# Editing a minibinder against D,D-heptose 1,7-bisphosphate phosphatase

A tryptophan in a surface loop is the most distinctive residue of this site on D,D-heptose 1,7-bisphosphate phosphatase from Mucilaginibacter. Our 74-residue minibinder faces the site with two helices and the long loop between them. All structures and outcomes here come from computation and remain unmeasured predictions.

Target sequence: MNDSAKNKAVFLDRDGVLNKEMGDYVCRIEDFEVLEYNIKALKELQDKGYLLIVATNQGGLAKGWYTEDELAKMHEKLRSIYKDGGVEFTDIFYCPHHPDFTGDCDCRKPKPGLLLRGIKKYNIDPALSYFIGDRERDVIAGTAAGVKGILINSDQPISEVLDLID

Starting binder: SLIQRLYDEAYAAAKYYDREVSKVSGYSDGGDGTGIDDPDESDEERAAREAELAENLRQFHIARGLYQKYKALL

Co-folded model of the target and the binder:
């Protein structure tokens, strides 16, 4: 049996893609507004066999604006709302660092470390995979990991770019 | 309440110094800022910028520590 068969994935930024872009850290769960209009598009991608994996910079942890527990509650809310529409995220990777507060790291986008971690963990073929993000740093991180970047505007419906994904 | 007032004051101070750090360093949490790298910067200008960054970070950590303390008491 061939356990080395590769998967394909759609990597997703969180802020401005899965939840509303606020222009600042989301520090409280009541400010964490999930973009429910993306559920249908992500369900379609999931049905095509894509693993759905979140990769997000969370420098607010480095600055102490919120805790790991508070972030986990936001991600529980995210998972719960999407699951009600039949969408399950394979994993949520986040970078807890900031150059001014915790120094250099391998995972803060535009570095590819979050994507490389997902690729390794889930045996992903980057050539069959995409990264949807609302910032240039997402495309740069994608390219550095060998994954095709798709740049959207903050809060733009993913349905508008589905034709770019096989 | 006194704790709420102390929380509000610490939050405002931490927010102020967070913005001052970002202005000096060029790193942003929601944008594409990748840091300041000015090849025309003199040694004196770089030292002044680094000192300003260090002072802003010092003040931020003080305010953030109080913010965390009072947040936990609410």

At the start, target W65 is surrounded by binder Y11, A14, K15 and D18 from helix 1, and F60 and Y67 from helix 2. Binder V21, L57, F60 and H61 gather around target F101, while the binder's loop reaches target Y25, H98 and several arginines. This design is the current lead as we begin.

## D29→T, R64→T and K71→L

This variant's predicted grip on the target is looser than before. In the lead, loop residue D29 hydrogen-bonds to target Y25 and H98 and pairs with target K63. On helix 2, R64 rests against target G64, and K71 reaches target E70 and the W65 backbone. Removing these charged side chains could cost polar contacts, but the variant cannot be placed reliably, so the cause stays open. We keep the starting design.

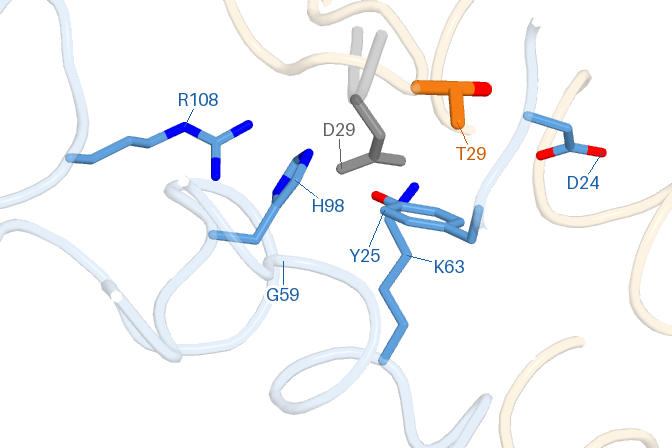
Binder D29→T, with the old side chain gray, the new one orange, and target residues including Y25, K63 and H98 blue. Here and below, any dashes link polar atoms that lie close in one sampled model; a bond that most other predictions lack is treated as absent in the text.

## S25→N and F60→W

Here S25→N with F60→W sharply lowers predicted binding. In the lead, S25 on helix 1 hydrogen-bonds to target D100, and F60 on helix 2 sits among target K63, W65 and F101. An indole may be too large for that space, and asparagine may miss serine's hydrogen bond. No trustworthy structure emerges to test either idea, and the lead stands.

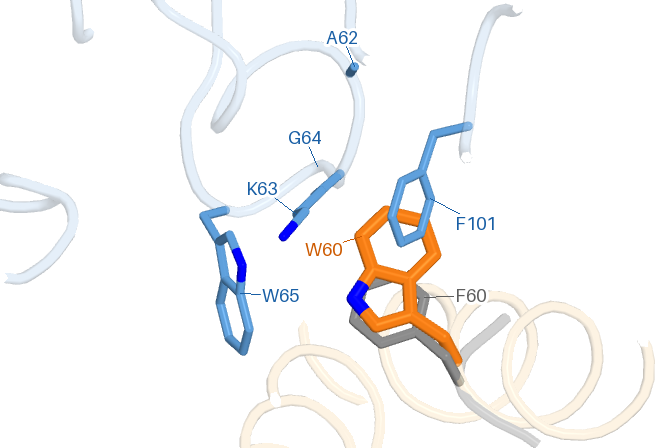
Binder F60→W, laid onto the earlier pose, with target K63, W65 and F101.

## G30→F

Now, when it comes to G30→F, modelled binding gets better. The loop glycine offers only a backbone hydrogen bond to target R135. Phenylalanine keeps that bond and lays its ring across target G23, D24 and Y25. The newly buried surface probably outweighs the losses elsewhere: binder S28 lets go of target R108, and binder D29 and F60 lose contacts with target K63. This variant becomes the current lead.

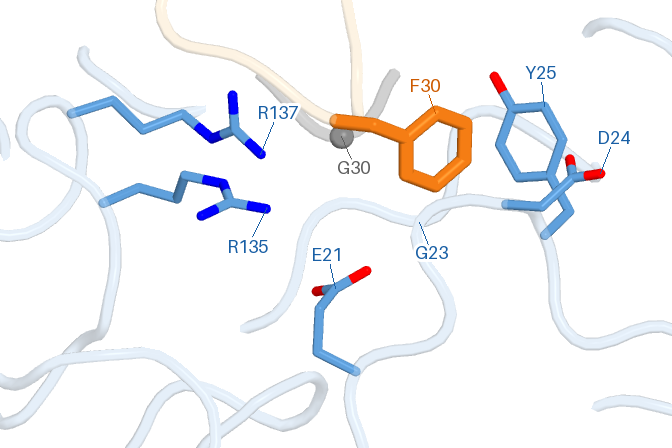
Binder G30→F with target G23, D24, Y25 and R135.

## D18→A and R64→K

Introducing D18→A and R64→K greatly lowers the binder's predicted affinity. D18, on helix 1, forms a salt bridge with target K63 and a hydrogen bond to target W65, whereas alanine merely touches the tryptophan. At binder position 64, lysine leans on target K63 instead of bonding to its backbone. The missing carboxylate is the likelier cause, although this pair cannot separate the edits. Neither is kept.

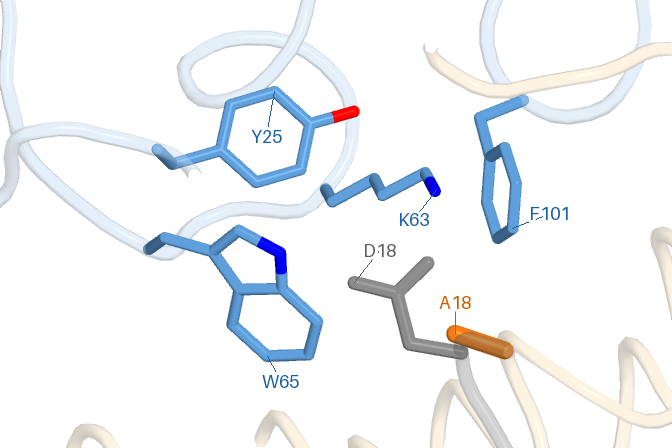
Binder D18→A with target Y25, K63, W65 and F101.

## F30→H, G31→P and P39→E

Following F30→H, G31→P and P39→E, all in the loop, the computed complex is less stable. Histidine still covers target D24 and Y25 but loses G23 and R135. Proline meets target E21 and G23, giving up glycine's backbone bond to target R137. Binder position 39 has no lasting contact either way. Proline's restricted backbone may reshape the loop unfavorably. The lead is unchanged.

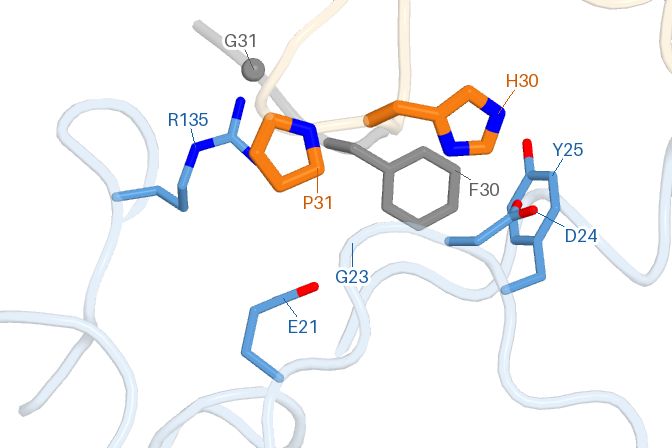
Binder F30→H and G31→P with target E21, G23, D24, Y25 and R135.

## V21→I, K23→R and R64→K

This variant's modelled grip is tighter than the lead's. On helix 1, isoleucine meets target D100 and F101 as valine does, perhaps filling the space better with its extra carbon. Binder position 64 trades a hydrogen bond to the backbone of target K63 for one to target G64, and now touches target W65. Binder position 23 stays out of steady contact. No single edit can claim the gain, and all three enter the current lead.

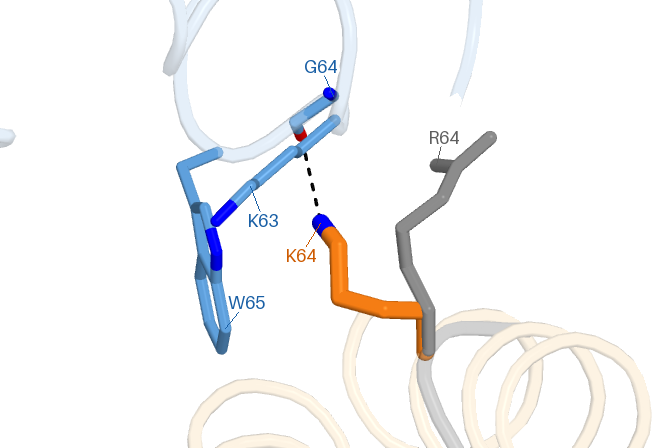
Binder R64→K with target K63, G64 and W65.

## Y11→Q, L57→V and K71→T

Here Y11→Q, L57→V and K71→T lower computed binding a great deal. Glutamine on helix 1 loses tyrosine's contact with target W65, and valine on helix 2 no longer reaches target F101. Binder K71 only grazes target E70 in the lead, so its replacement probably matters less. Uncovering both target rings at once plausibly explains the drop. We stay with the lead.

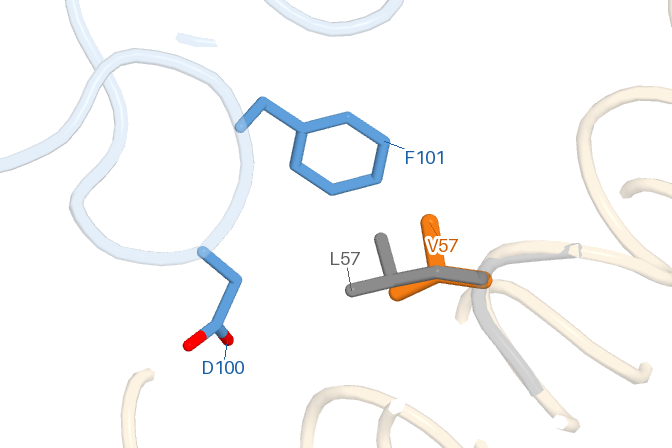
Binder L57→V with target D100 and F101.

## D18→E and K64→F

With D18→E and K64→F, predicted binding gets better. Glutamate preserves the salt bridge to target K63 and the hydrogen bond to target W65, though it approaches the like charge of target D24. Phenylalanine gives up lysine's backbone hydrogen bond and lies against target G64 and W65. A ring may suit that flat surface, or the longer acid may reach its partners more comfortably. Both edits join the current lead.

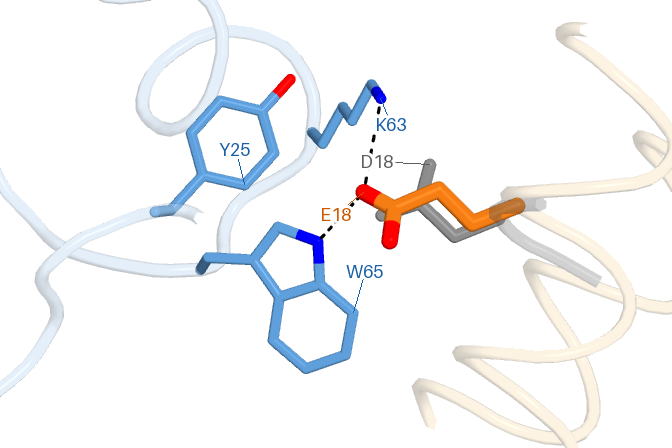
Binder D18→E with target Y25, K63 and W65.

## Y27→R, S28→R and L57→M

Introducing Y27→R, S28→R and L57→M lowers the expected affinity. In the binder's loop, R27 stays on target P99 and adds a salt bridge to target D100, while R28 keeps the backbone bond to target R137. Methionine retains target F101 and also touches D100. Binder T34 leaves target P110, but otherwise the contacts do little to explain the decline. Added positive charge near the target's arginines may contribute. None of these edits is retained.

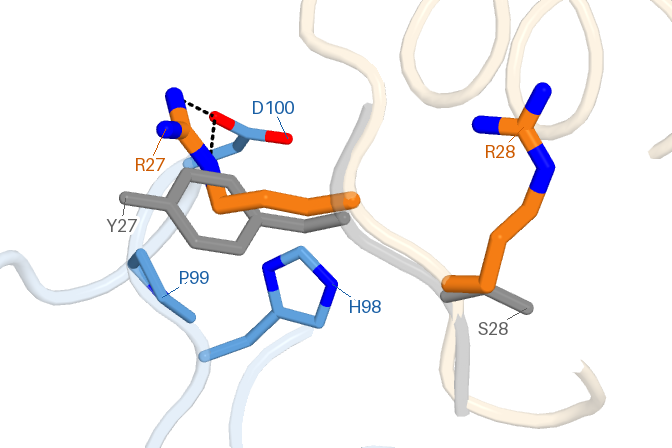
Binder Y27→R and S28→R with target H98, P99 and D100.

## E18→M and L57→E

Following E18→M and L57→E, the modelled complex is far less stable. Methionine touches target W65 but loses both the hydrogen bond to it and the salt bridge to target K63. Glutamate at binder position 57 abandons target F101, a poor partner for a negative charge. The binder shifts, its Y11 meeting target C27 and R28 while its I21 and S25 leave the target's D100–F101 patch. Either edit could drive this, and the lead holds.

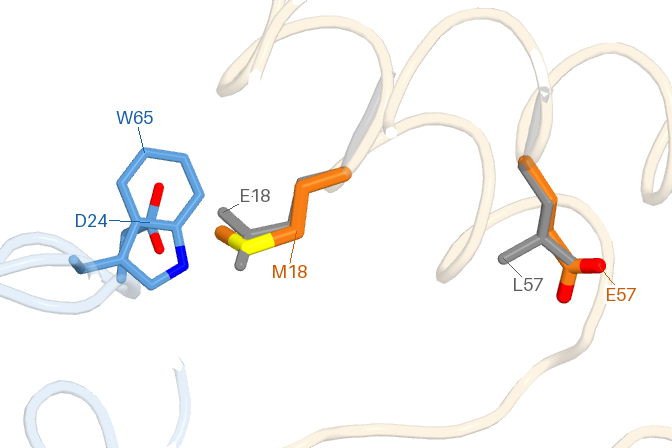
Binder E18→M and L57→E with target D24 and W65, the old binder laid onto the new pose.

## E18→L, F30→I and G31→L

This variant's predicted grip is much looser than the lead's. Its position on the target is uncertain, so we can reason only from the old contacts. Leucine cannot make the polar bonds of binder E18 to target K63 and W65. Isoleucine replaces the ring lying on target G23, D24 and Y25, and a bulky side chain at binder position 31 may disturb the backbone bond to target R137. We carry none of them forward.

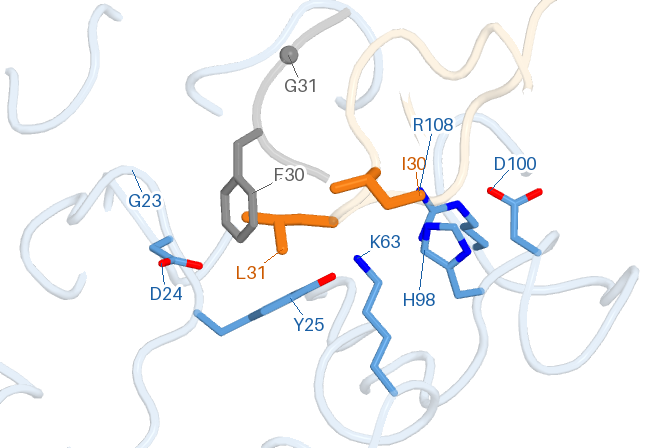
Binder G31→L and F30→I, laid onto the earlier pose, with target residues including G23, D24, Y25 and H98.

## F30→H

Here F30→H keeps predicted binding about steady. Histidine covers target G23, D24 and Y25 just as phenylalanine does, and its backbone bonds to target R135. A flat ring seems to suffice, even a polar one. This suggests that the earlier loss with F30→H owed more to its companions, probably G31→P, although the lead has changed since. The current lead keeps F30.

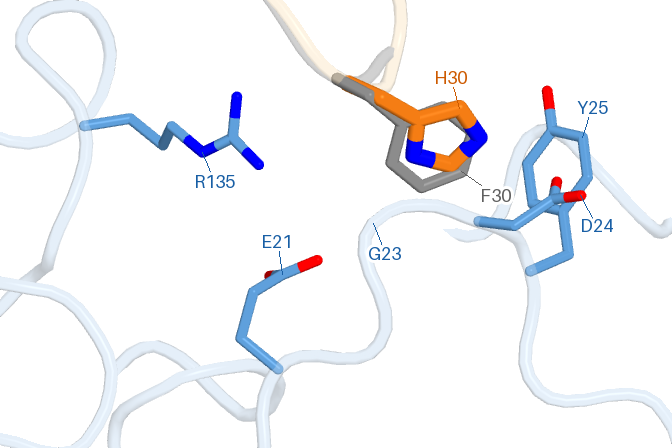
Binder F30→H with target G23, D24, Y25 and R135.

## I21→W and F64→I

When it comes to I21→W and F64→I, computed binding gets worse. Tryptophan keeps target D100 and F101 and extends to H98, while isoleucine still meets target G64 and W65. Binder D29 and F60 gain contacts, but binder S25 loses target D100 and binder Y27 loses target P99. The indole may displace its neighbors, or isoleucine may cover the target less well than a ring. The lead stays.

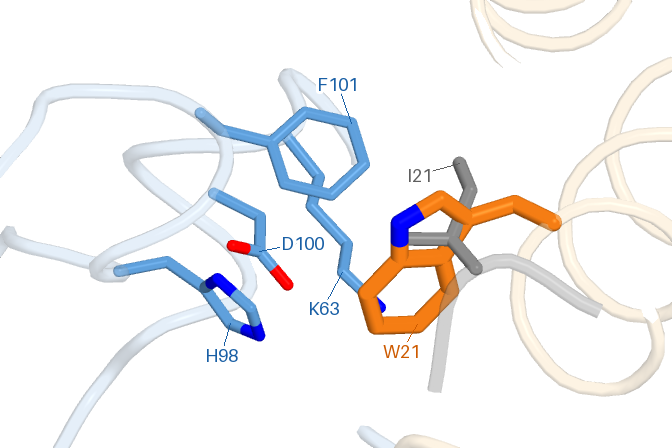
Binder I21→W with target K63, H98, D100 and F101.

## Y11→V and D29→Q

Introducing Y11→V and D29→Q lowers the binder's modelled affinity. Valine falls short of target W65. Glutamine loses aspartate's salt bridge to target R108 and backbone bond to target R137, bonding instead to target D24, Y25, K63 and H98 as the loop rearranges. These new hydrogen bonds apparently do not repay the lost charge pair and aromatic contact. Neither edit is adopted.

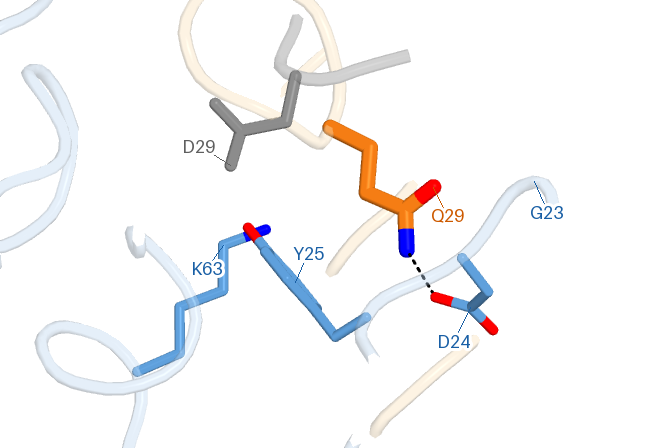
Binder D29→Q with target G23, D24, Y25 and K63, the old binder laid onto the new pose.

## I21→N

Following I21→N, the predicted complex is less stable. Asparagine is close to isoleucine in size but polar, and it loses hold of target D100 and F101. The binder moves: its S25 and Y27 release target D100 and P99, and its Y7 and Y11 meet target R28. Since this edit acts alone, it suggests that nonpolar packing here helps seat helix 1. We keep I21.

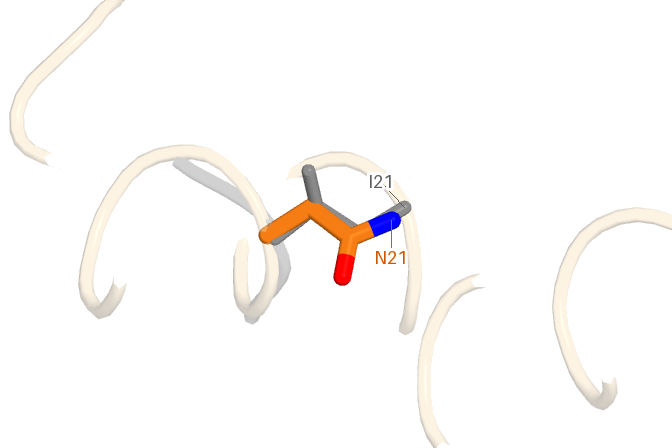
Binder I21→N, the old binder laid onto the new pose, with no target residue near enough to draw.

## S25→H, G31→D and Y67→M

This variant's computed grip is looser than the lead's. Histidine loses serine's hydrogen bond to target D100, and aspartate only brushes target R137, where glycine makes a backbone bond. Methionine on helix 2 maintains tyrosine's contact with target W65. The binder shifts and its loop sheds contacts with target P99, R137 and Y25, perhaps because binder positions 25 and 31 have little room. The lead is retained.

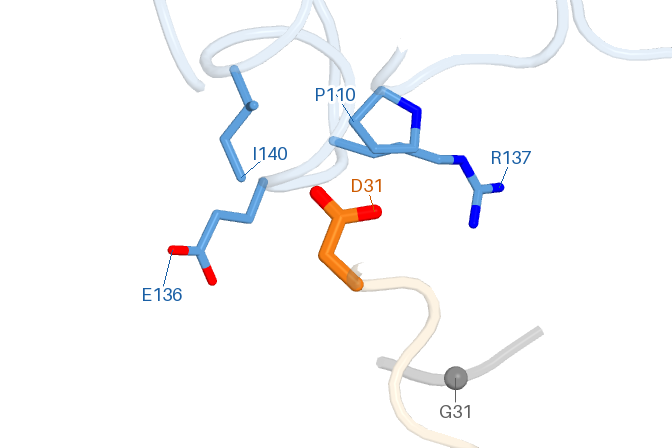
Binder G31→D with target P110, E136, R137 and I140, the old binder laid onto the new pose.

## The design with D18→E, V21→I, K23→R, G30→F and R64→F

The best design overall carries these five changes. It is predicted to bind far better than the start, and its interface is modelled with confidence.

Final binder: SLIQRLYDEAYAAAKYYEREISRVSGYSDFGDGTGIDDPDESDEERAAREAELAENLRQFHIAFGLYQKYKALL

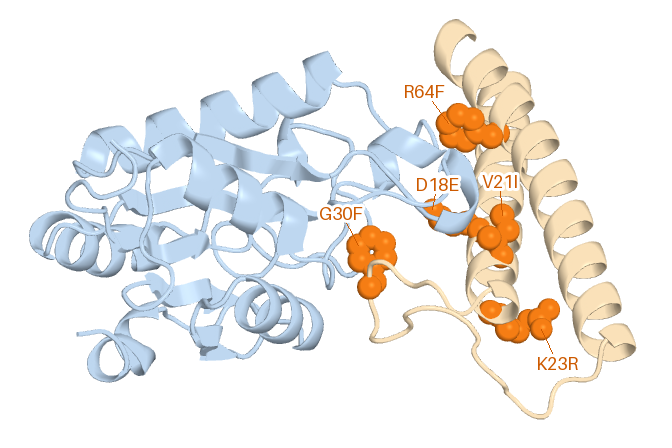
The whole final complex, with the target pale blue, the binder pale orange, and side chains that differ from the start as orange spheres.

## What this target wants

The predictions favor a binder that covers both target W65 and target F101. Around W65, that means aromatic side chains at binder positions 11, 60, 64 and 67, plus an acid at 18 that links the tryptophan to target K63. Around F101, they favor medium-sized aliphatic residues at binder positions 21 and 57, with serine at 25 bonding to target D100. In the binder's loop, they favor aspartate at 29 for target Y25 and R108, phenylalanine or histidine at 30 to lie across target G23 to Y25, and glycine at 31.

They disfavor a polar asparagine at binder position 21. The other cautions rest on combined edits and are less certain: avoid removing the acids at 18 and 29, shortening 11 or 57, placing a charge at 57, enlarging 21, 25, 31 or 60, and adding arginines to a loop that already faces the target's own.